Q: Which surface of Glutaredoxin 4 does this nanobody cover?

The target sequence is: MSTTIEKIQRQIAENPILLYMKGSPKLPSCGFSAQAVQALAACGERFAYVDILQNPDIRAELPKYANWPTFPQLWVDGELVGGCDIVIEMYQRGELQQLIKETAAKYKSEEPDAE

The starting nanobody is: QVQLVESGGGLVQAGGSLRLSCAASGFDIFLRRMGWYRQAPGKQRELVAAIRYVVNIEYADFVEGRFTISRGNAKNTVYLQMNSLSVEDTAVYYCATLPSRLRRGEYSYWGQGTQVTVSS

The two are predicted to dock like this:
Amino acid sequence: MSTTIEKIQRQIAENPILLYMKGSPKLPSCGFSAQAVQALAACGERFAYVDILQNPDIRAELPKYANWPTFPQLWVDGELVGGCDIVIEMYQRGELQQLIKETAAKYKSEEPDAE
Amino acid sequence: QVQLVESGGGLVQAGGSLRLSCAASGFDIFLRRMGWYRQAPGKQRELVAAIRYVVNIEYADFVEGRFTISRGNAKNTVYLQMNSLSVEDTAVYYCATLPSRLRRGEYSYWGQGTQVTVSS
Repeated sequence: MSTTIEKIQRQIAENPILLYMKGSPKLPSCGFSAQAVQALAACGERFAYVDILQNPDIRAELPKYANWPTFPQLWVDGELVGGCDIVIEMYQRGELQQLIKETAAKYKSEEPDAE
Repeated sequence: QVQLVESGGGLVQAGGSLRLSCAASGFDIFLRRMGWYRQAPGKQRELVAAIRYVVNIEYADFVEGRFTISRGNAKNTVYLQMNSLSVEDTAVYYCATLPSRLRRGEYSYWGQGTQVTVSS
């Protein structure tokens, strides 16, 4: 297993809502990434991202690892949801909003232990 | 309140086809990893196929391209299309929700099962 694959696996495991994209949420670098991140952000929950333009090892390896050739890629609860078209379709149907809210609620157990 | 109801089983000749359905109520199937399992008499229950979201589809090696898992969003239903059936496919087929891959404990729900019998 390559070092890049291990990094991808850790990113996915540690970030229940994770978007691999060209650019950042503040400054997307392509229209597909811009649309996907806009829909994701509209769901109202925190998410992580990786700018694959600043991570050429991930850009090269993730399509093979995921068996998905393009960016953006949305990963939720450890599994690939899809790229831009799938994300937008799910948003239009209200399915993305439900998935993101339920995932965020599931992982909110990070609150401090009171005793 | 959560319920999984399988249908579409029955008797079929070897080489034939069946389509199993799993109607879910009490939750939306697109939120969960869904699967088909089977259990033949005297054998352990084994995974046949699993699906989550749109593109996350998994098959057991013994499927060998003969079965296709899919879901119907409008009907909240998971399907298993079974083609080229052989007598070794005779089993009770169960629909189930599966735990998350991120090791978070999730409650699993199981259907009652539907019998598939393949005659030679």

A: It covers a stretch of strand and loop from target V76 to V81, including the acidic D77 and E79, together with nearby W68 and the flanking helices. Numbering runs sequentially along each chain and follows no antibody scheme. Every verdict on binding comes from a predicted interface, so structures and outcomes alike are computed, not measured. Each trial is compared with the template, the best design so far.

Q: What does E106A in CDR3 do?

A: It ranks worse. Binder E106 forms a salt bridge with target K106, although it also lies near the like charge of target D77. The alanine variant cannot be placed reliably, but the result suggests that the bridge is worth more than the repulsion costs.

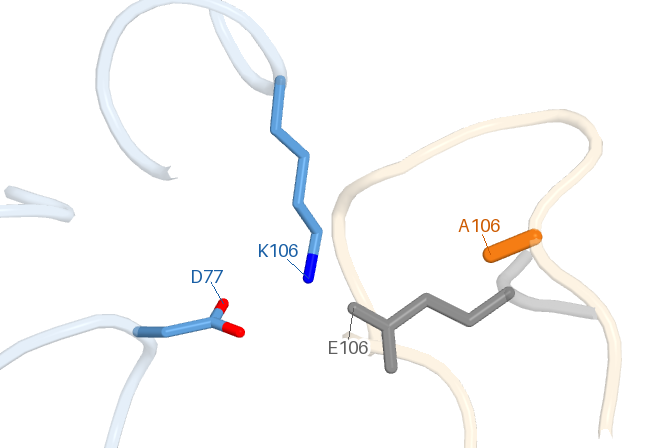
E106A is overlaid on the template's pose beside target D77 and K106, with the old side chain gray, the new one orange and target residues blue. These views use one predicted model apiece and draw its polar contacts as dashes; the text goes by what most predictions agree on, which may be fewer bonds.

Q: How does L31V in CDR1 fare?

A: The modelled interface deteriorates. The leucine rests against target Q98, L99 and E102 on a helix. Valine is a carbon smaller and may fill that space less well, though the variant's pose is uncertain.

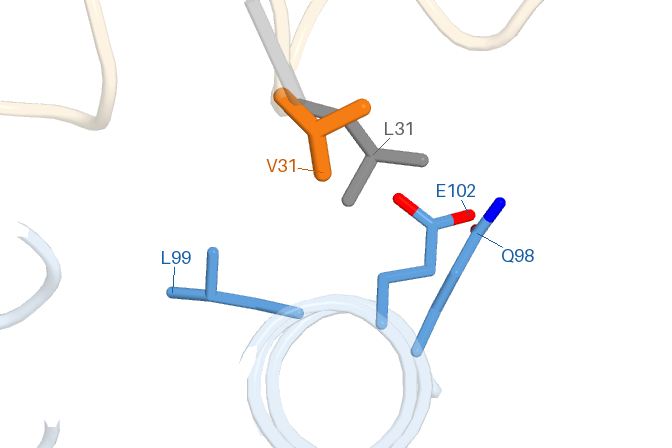
L31V is shown with target Q98, L99 and E102.

Q: And Y53I in CDR2?

A: This ranks worse. The tyrosine hydrogen-bonds to the backbone of target V76 and lies against target E79, L80, V81 and L99. No dependable pose emerges for isoleucine, which has neither the broad ring nor the hydroxyl that probably suit this site.

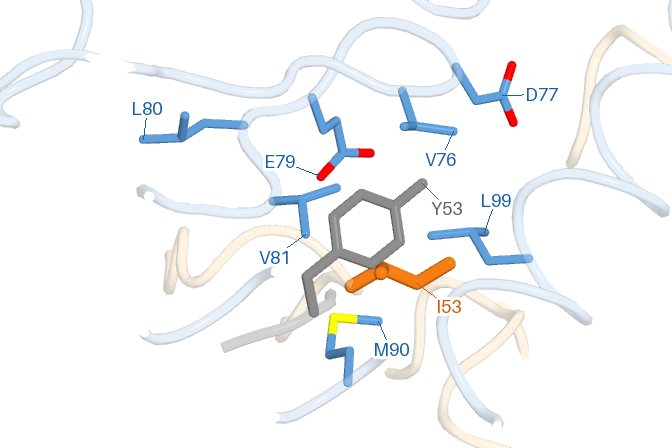
Y53I is overlaid on the template's pose among target V76, D77, E79, L80, V81, M90 and L99.

Q: What happens with L31I?

A: The modelled interface improves, and this becomes the template. Of leucine's contacts, isoleucine keeps only target E102, while binder N73 gains a hydrogen bond to target E95. Isoleucine branches like valine but retains leucine's size, so shape and bulk together may seat CDR1 more favorably.

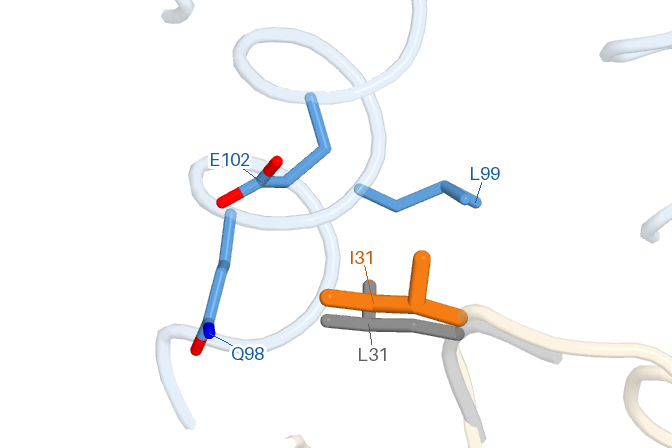
L31I appears beside target Q98, L99 and E102.

Q: What about R52Y in CDR2?

A: It ranks far worse. The arginine makes salt bridges with both target D77 and E79, despite the nearby positive charge of target K106. The variant's placement is unresolved, but a neutral tyrosine cannot supply those bridges, which is the likely cost.

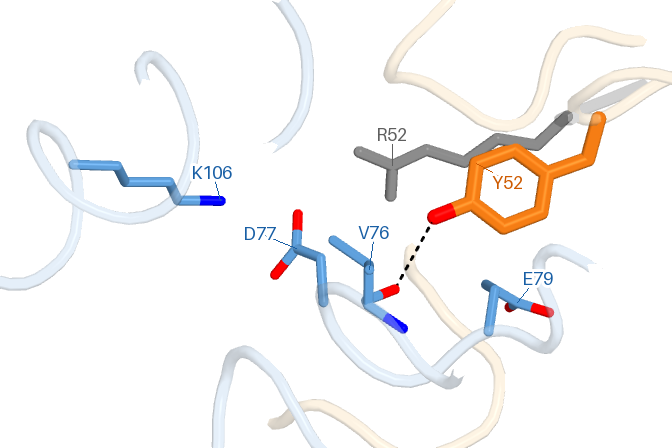
R52Y is shown with target V76, D77, E79 and K106.

Q: How does F30D+E106D compare?

A: The modelled interface deteriorates sharply. In the template, F30 in CDR1 only grazes target E95 and L99, and binder E106 pairs with target K106. One change puts an acid near target E95, and the other shortens a salt-bridge partner. Either could hurt, and with both made together and no trustworthy pose, neither can be singled out.

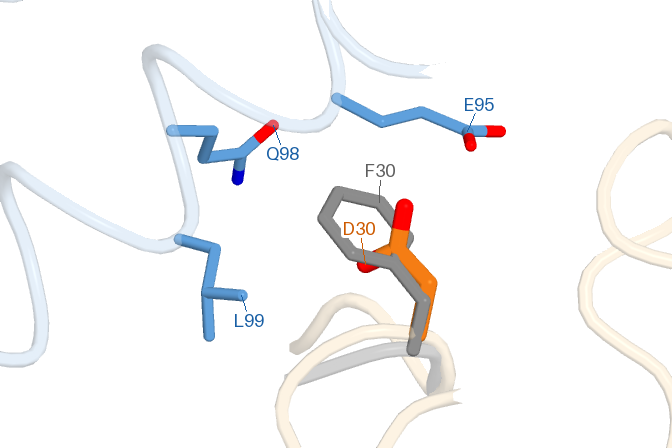
F30D is overlaid on the template's pose near target E95, Q98 and L99.

Q: What comes of S100A in CDR3?

A: That variant ranks far worse. Serine hydrogen-bonds to target D77, and alanine removes just the hydroxyl. The prediction no longer settles on a binding arrangement, which suggests that this small polar contact helps position CDR3.

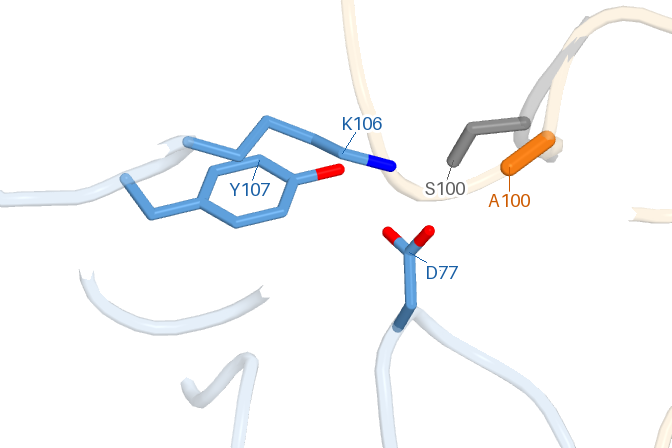
S100A is overlaid on the template's pose with target D77, K106 and Y107.

Q: And D28N in CDR1?

A: It ranks better and is carried forward. Asparagine keeps the hydrogen bond that aspartate makes to target Q98, and binder N56 gains one to the backbone of target L80. Shedding a negative charge may help beside a helix bearing target E95 and E102.

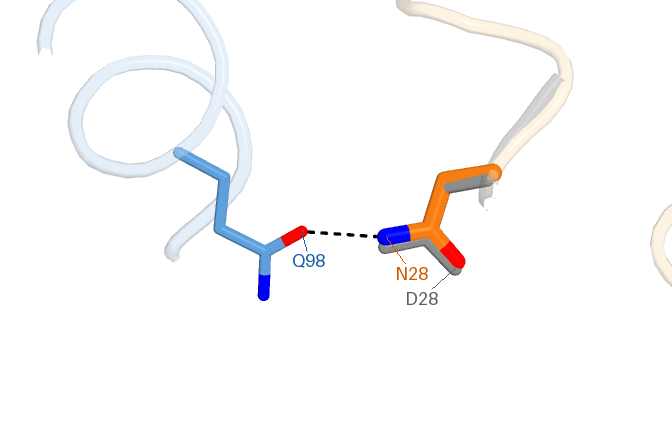
D28N appears next to target Q98.

Q: What does F30H do?

A: The modelled interface deteriorates greatly. In this template, the phenylalanine leans on target E95 and Q98. Histidine's contacts cannot be read with confidence, but its smaller, more polar ring may cover the helix less well. The earlier aspartate result is compatible with a preference for nonpolar bulk here.

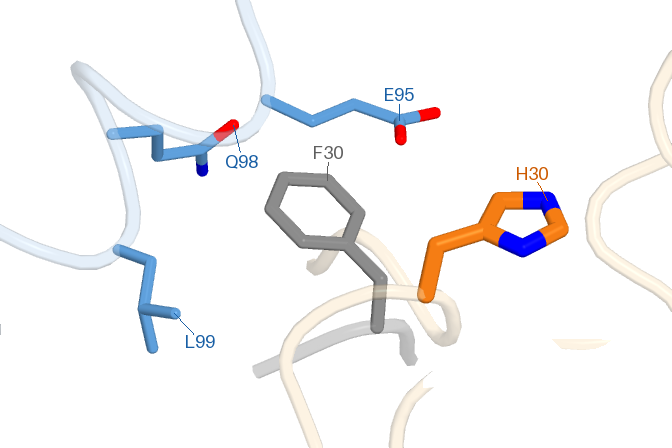
F30H is shown with target E95, Q98 and L99.

Q: Where does N56L in CDR2 rank?

A: Far worse than the template. Asparagine hydrogen-bonds to the backbone of target L80, something a leucine side chain cannot do despite its similar size. Losing that link to the strand is a plausible cause, though there is no reliable pose to confirm it.

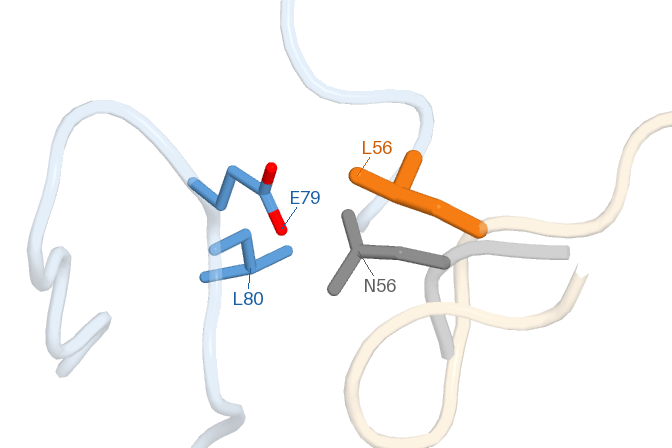
N56L appears beside target E79 and L80.

Q: How about R103M in CDR3?

A: The modelled interface improves, so the template takes on M103. Arginine lies along target K106, Y107 and E110, forming a salt bridge with E110. Methionine gives up the bridge but stays against K106 and Y107. A flexible, neutral chain may suit the aromatic ring and lysine stem without bringing positive charge near the lysine's tip.

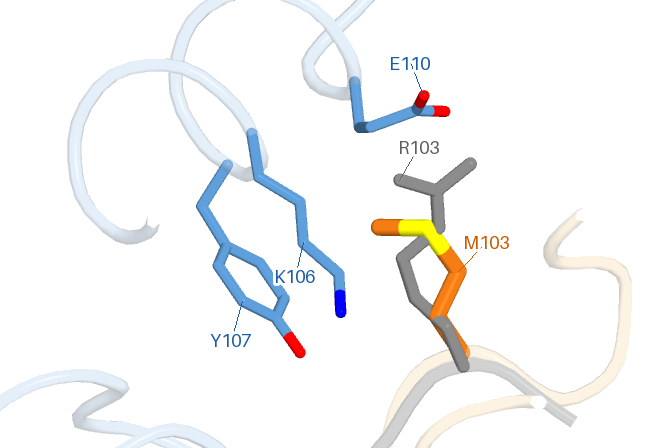
R103M is shown with target K106, Y107 and E110.

Q: What is the result of I29V+Y107K?

A: The pair ranks better, and both changes are kept. Neither binder position, 29 in CDR1 or 107 in CDR3, touches the target consistently before or after. Elsewhere, binder N28 switches its hydrogen bond from target Q98 to E95, binder I31 shifts from target E102 to Q98, and binder Y53 gains contact with target L80. The effect may be indirect, through loop positioning, and cannot be assigned to either change alone.

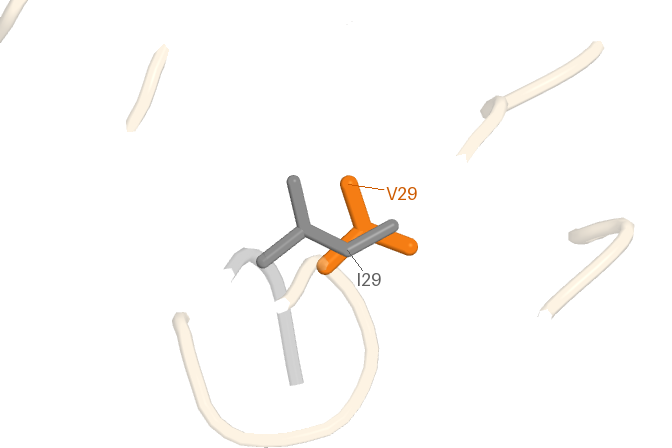
I29V is shown with no target residue close enough to be drawn.

Q: And V54L in CDR2?

A: It ranks worse. Valine touches target I86, while leucine reaches both I86 and target W68. The contacts do not explain the decline, and they show that touching more of the target need not help.

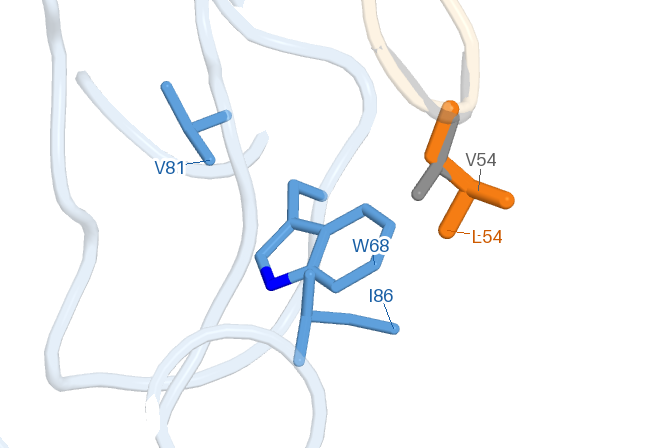
V54L appears with target W68, V81 and I86.

Q: How does Y53H fare?

A: There is a large deterioration in the modelled interface. Histidine still meets target E79 and V81, but loses tyrosine's contacts with L80 and L99 and its hydrogen bond to the V76 backbone. Binder R52 also loses its bridge to target D77, and new CDR1 contacts do not compensate. Taken with isoleucine, this suggests that the site favors tyrosine's full reach and hydroxyl.

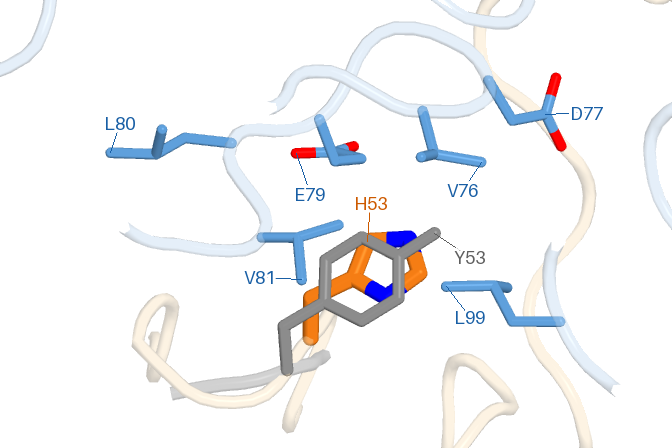
Y53H is shown among target V76, D77, E79, L80, V81 and L99.

Q: What about L102Y in CDR3?

A: This ranks far worse. Leucine nestles among target A13, D77, G78 and Y107, whereas tyrosine retains only A13 and G78. Contacts shift as far away as CDR1, where binder F30 leaves target M90. The longer, rigid ring probably fits this recess poorly and displaces the binder.

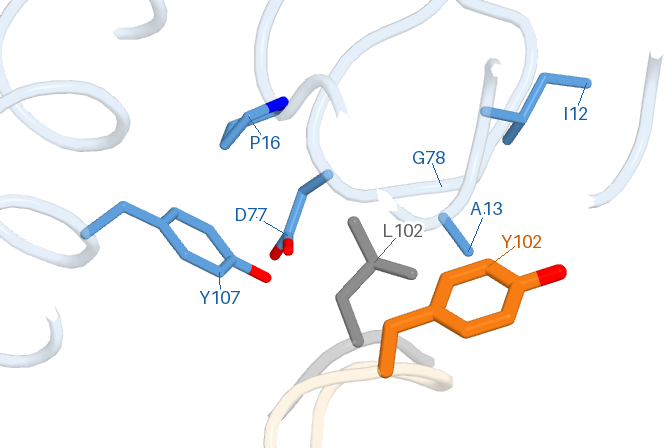
L102Y appears among target I12, A13, P16, D77, G78 and Y107.

Q: What happens with V55E in CDR2?

A: The modelled interface deteriorates markedly. Valine sits against target W68, while glutamate finds no lasting partner, and the bridge from binder R52 to target D77 disappears. Binder R32 and R33 gain salt bridges, but these apparently cannot offset trading a hydrophobic contact for a negative charge near an acidic surface.

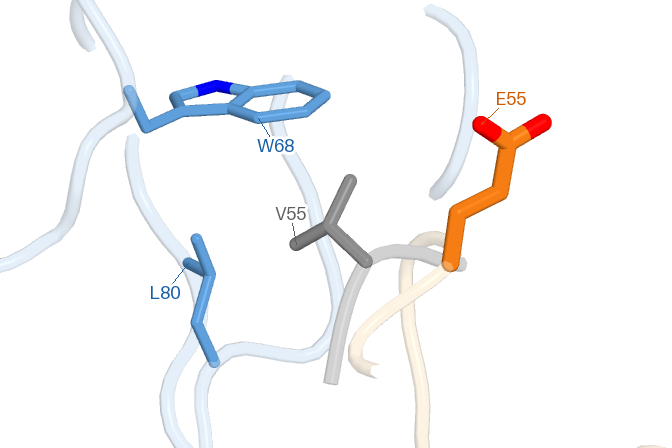
V55E is shown beside target W68 and L80.

Q: How does V54K compare?

A: It ranks worse. Lysine keeps valine's contact with target I86 and adds a salt bridge to target E89, but binder Y53 loses touch with target L80, and binder N56 with target E79. Since leucine also falls behind, a compact side chain may fit this position best.

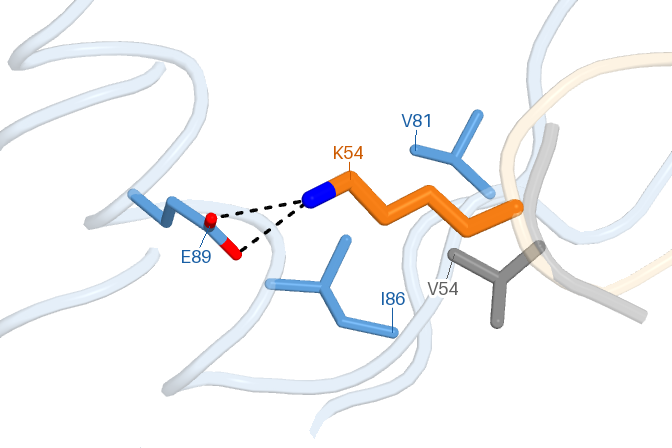
V54K appears with target V81, I86 and E89.

Q: And N28R+R101F?

A: Together they rank far worse. In CDR1, arginine replaces the hydrogen bond to target E95 with a salt bridge. In CDR3, phenylalanine stays against target E79 but forfeits the salt bridge that R101 makes to it. Binder Y53 also loses its hydrogen bond to the target V76 backbone. The central losses may outweigh the gain at the edge, but the trial does not separate the two changes.

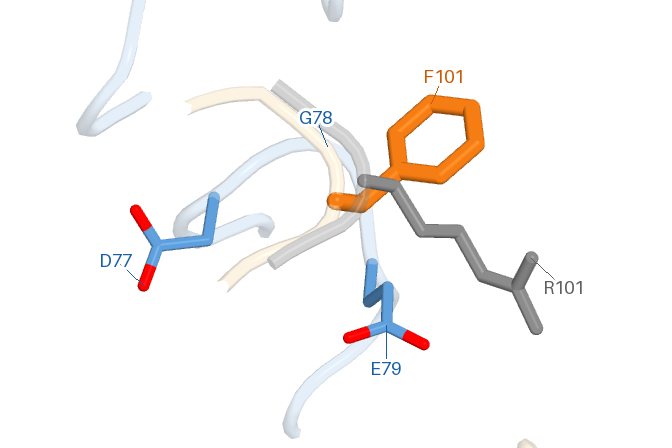
R101F is shown with target D77, G78 and E79.

Q: Which design ranks best overall?

A: The one carrying D28N+I29V+L31I+R103M+Y107K. It ranks far better than the start, and its interface is predicted with confidence.

Its sequence is: QVQLVESGGGLVQAGGSLRLSCAASGFNVFIRRMGWYRQAPGKQRELVAAIRYVVNIEYADFVEGRFTISRGNAKNTVYLQMNSLSVEDTAVYYCATLPSRLMRGEKSYWGQGTQVTVSS

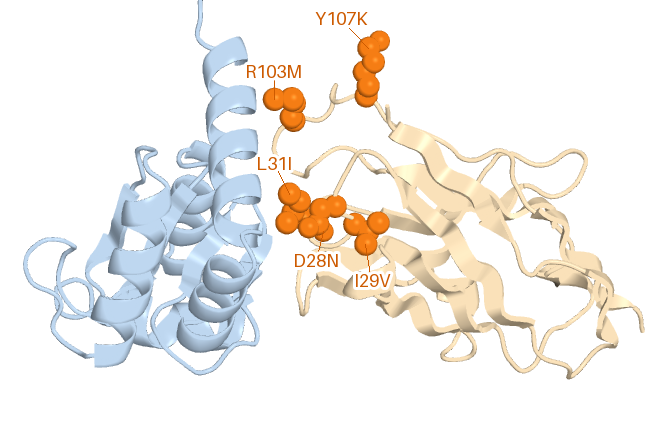
The whole final complex is shown with the target pale blue, the binder pale orange and the side chains that differ from the start as orange spheres.

Q: What does this target want from a binder?

A: The predictions favor positive and polar partners for its acidic center. Binder R52 bridges target D77 and E79, binder R101 bridges E79, and binder S100 hydrogen-bonds to target D77 and K106. Target K106 also pairs with the glutamate at binder position 106. Along the strands, the favored residues are tyrosine at binder position 53 and asparagine at 56, which bond to the backbone of target V76 and L80, respectively.

Around that center, the predictions favor nonpolar side chains of particular shapes. On the binder, these are valines at 54 and 55 against target I86 and W68, leucine at 102 beside target A13 and G78, and methionine at 103 along target K106 and Y107. In CDR1, they favor phenylalanine at 30 and isoleucine at 31, with a neutral hydrogen-bonding residue at 28. Binder V29 and K107 are supported only as a pair.

They disfavor removing the central salt bridges or hydrogen bonds, enlarging binder positions 54 or 102, shrinking 31, and placing a polar residue at 30 or an acid at 55. An extra salt bridge at the rim is not expected to help when it comes at the expense of the central contacts.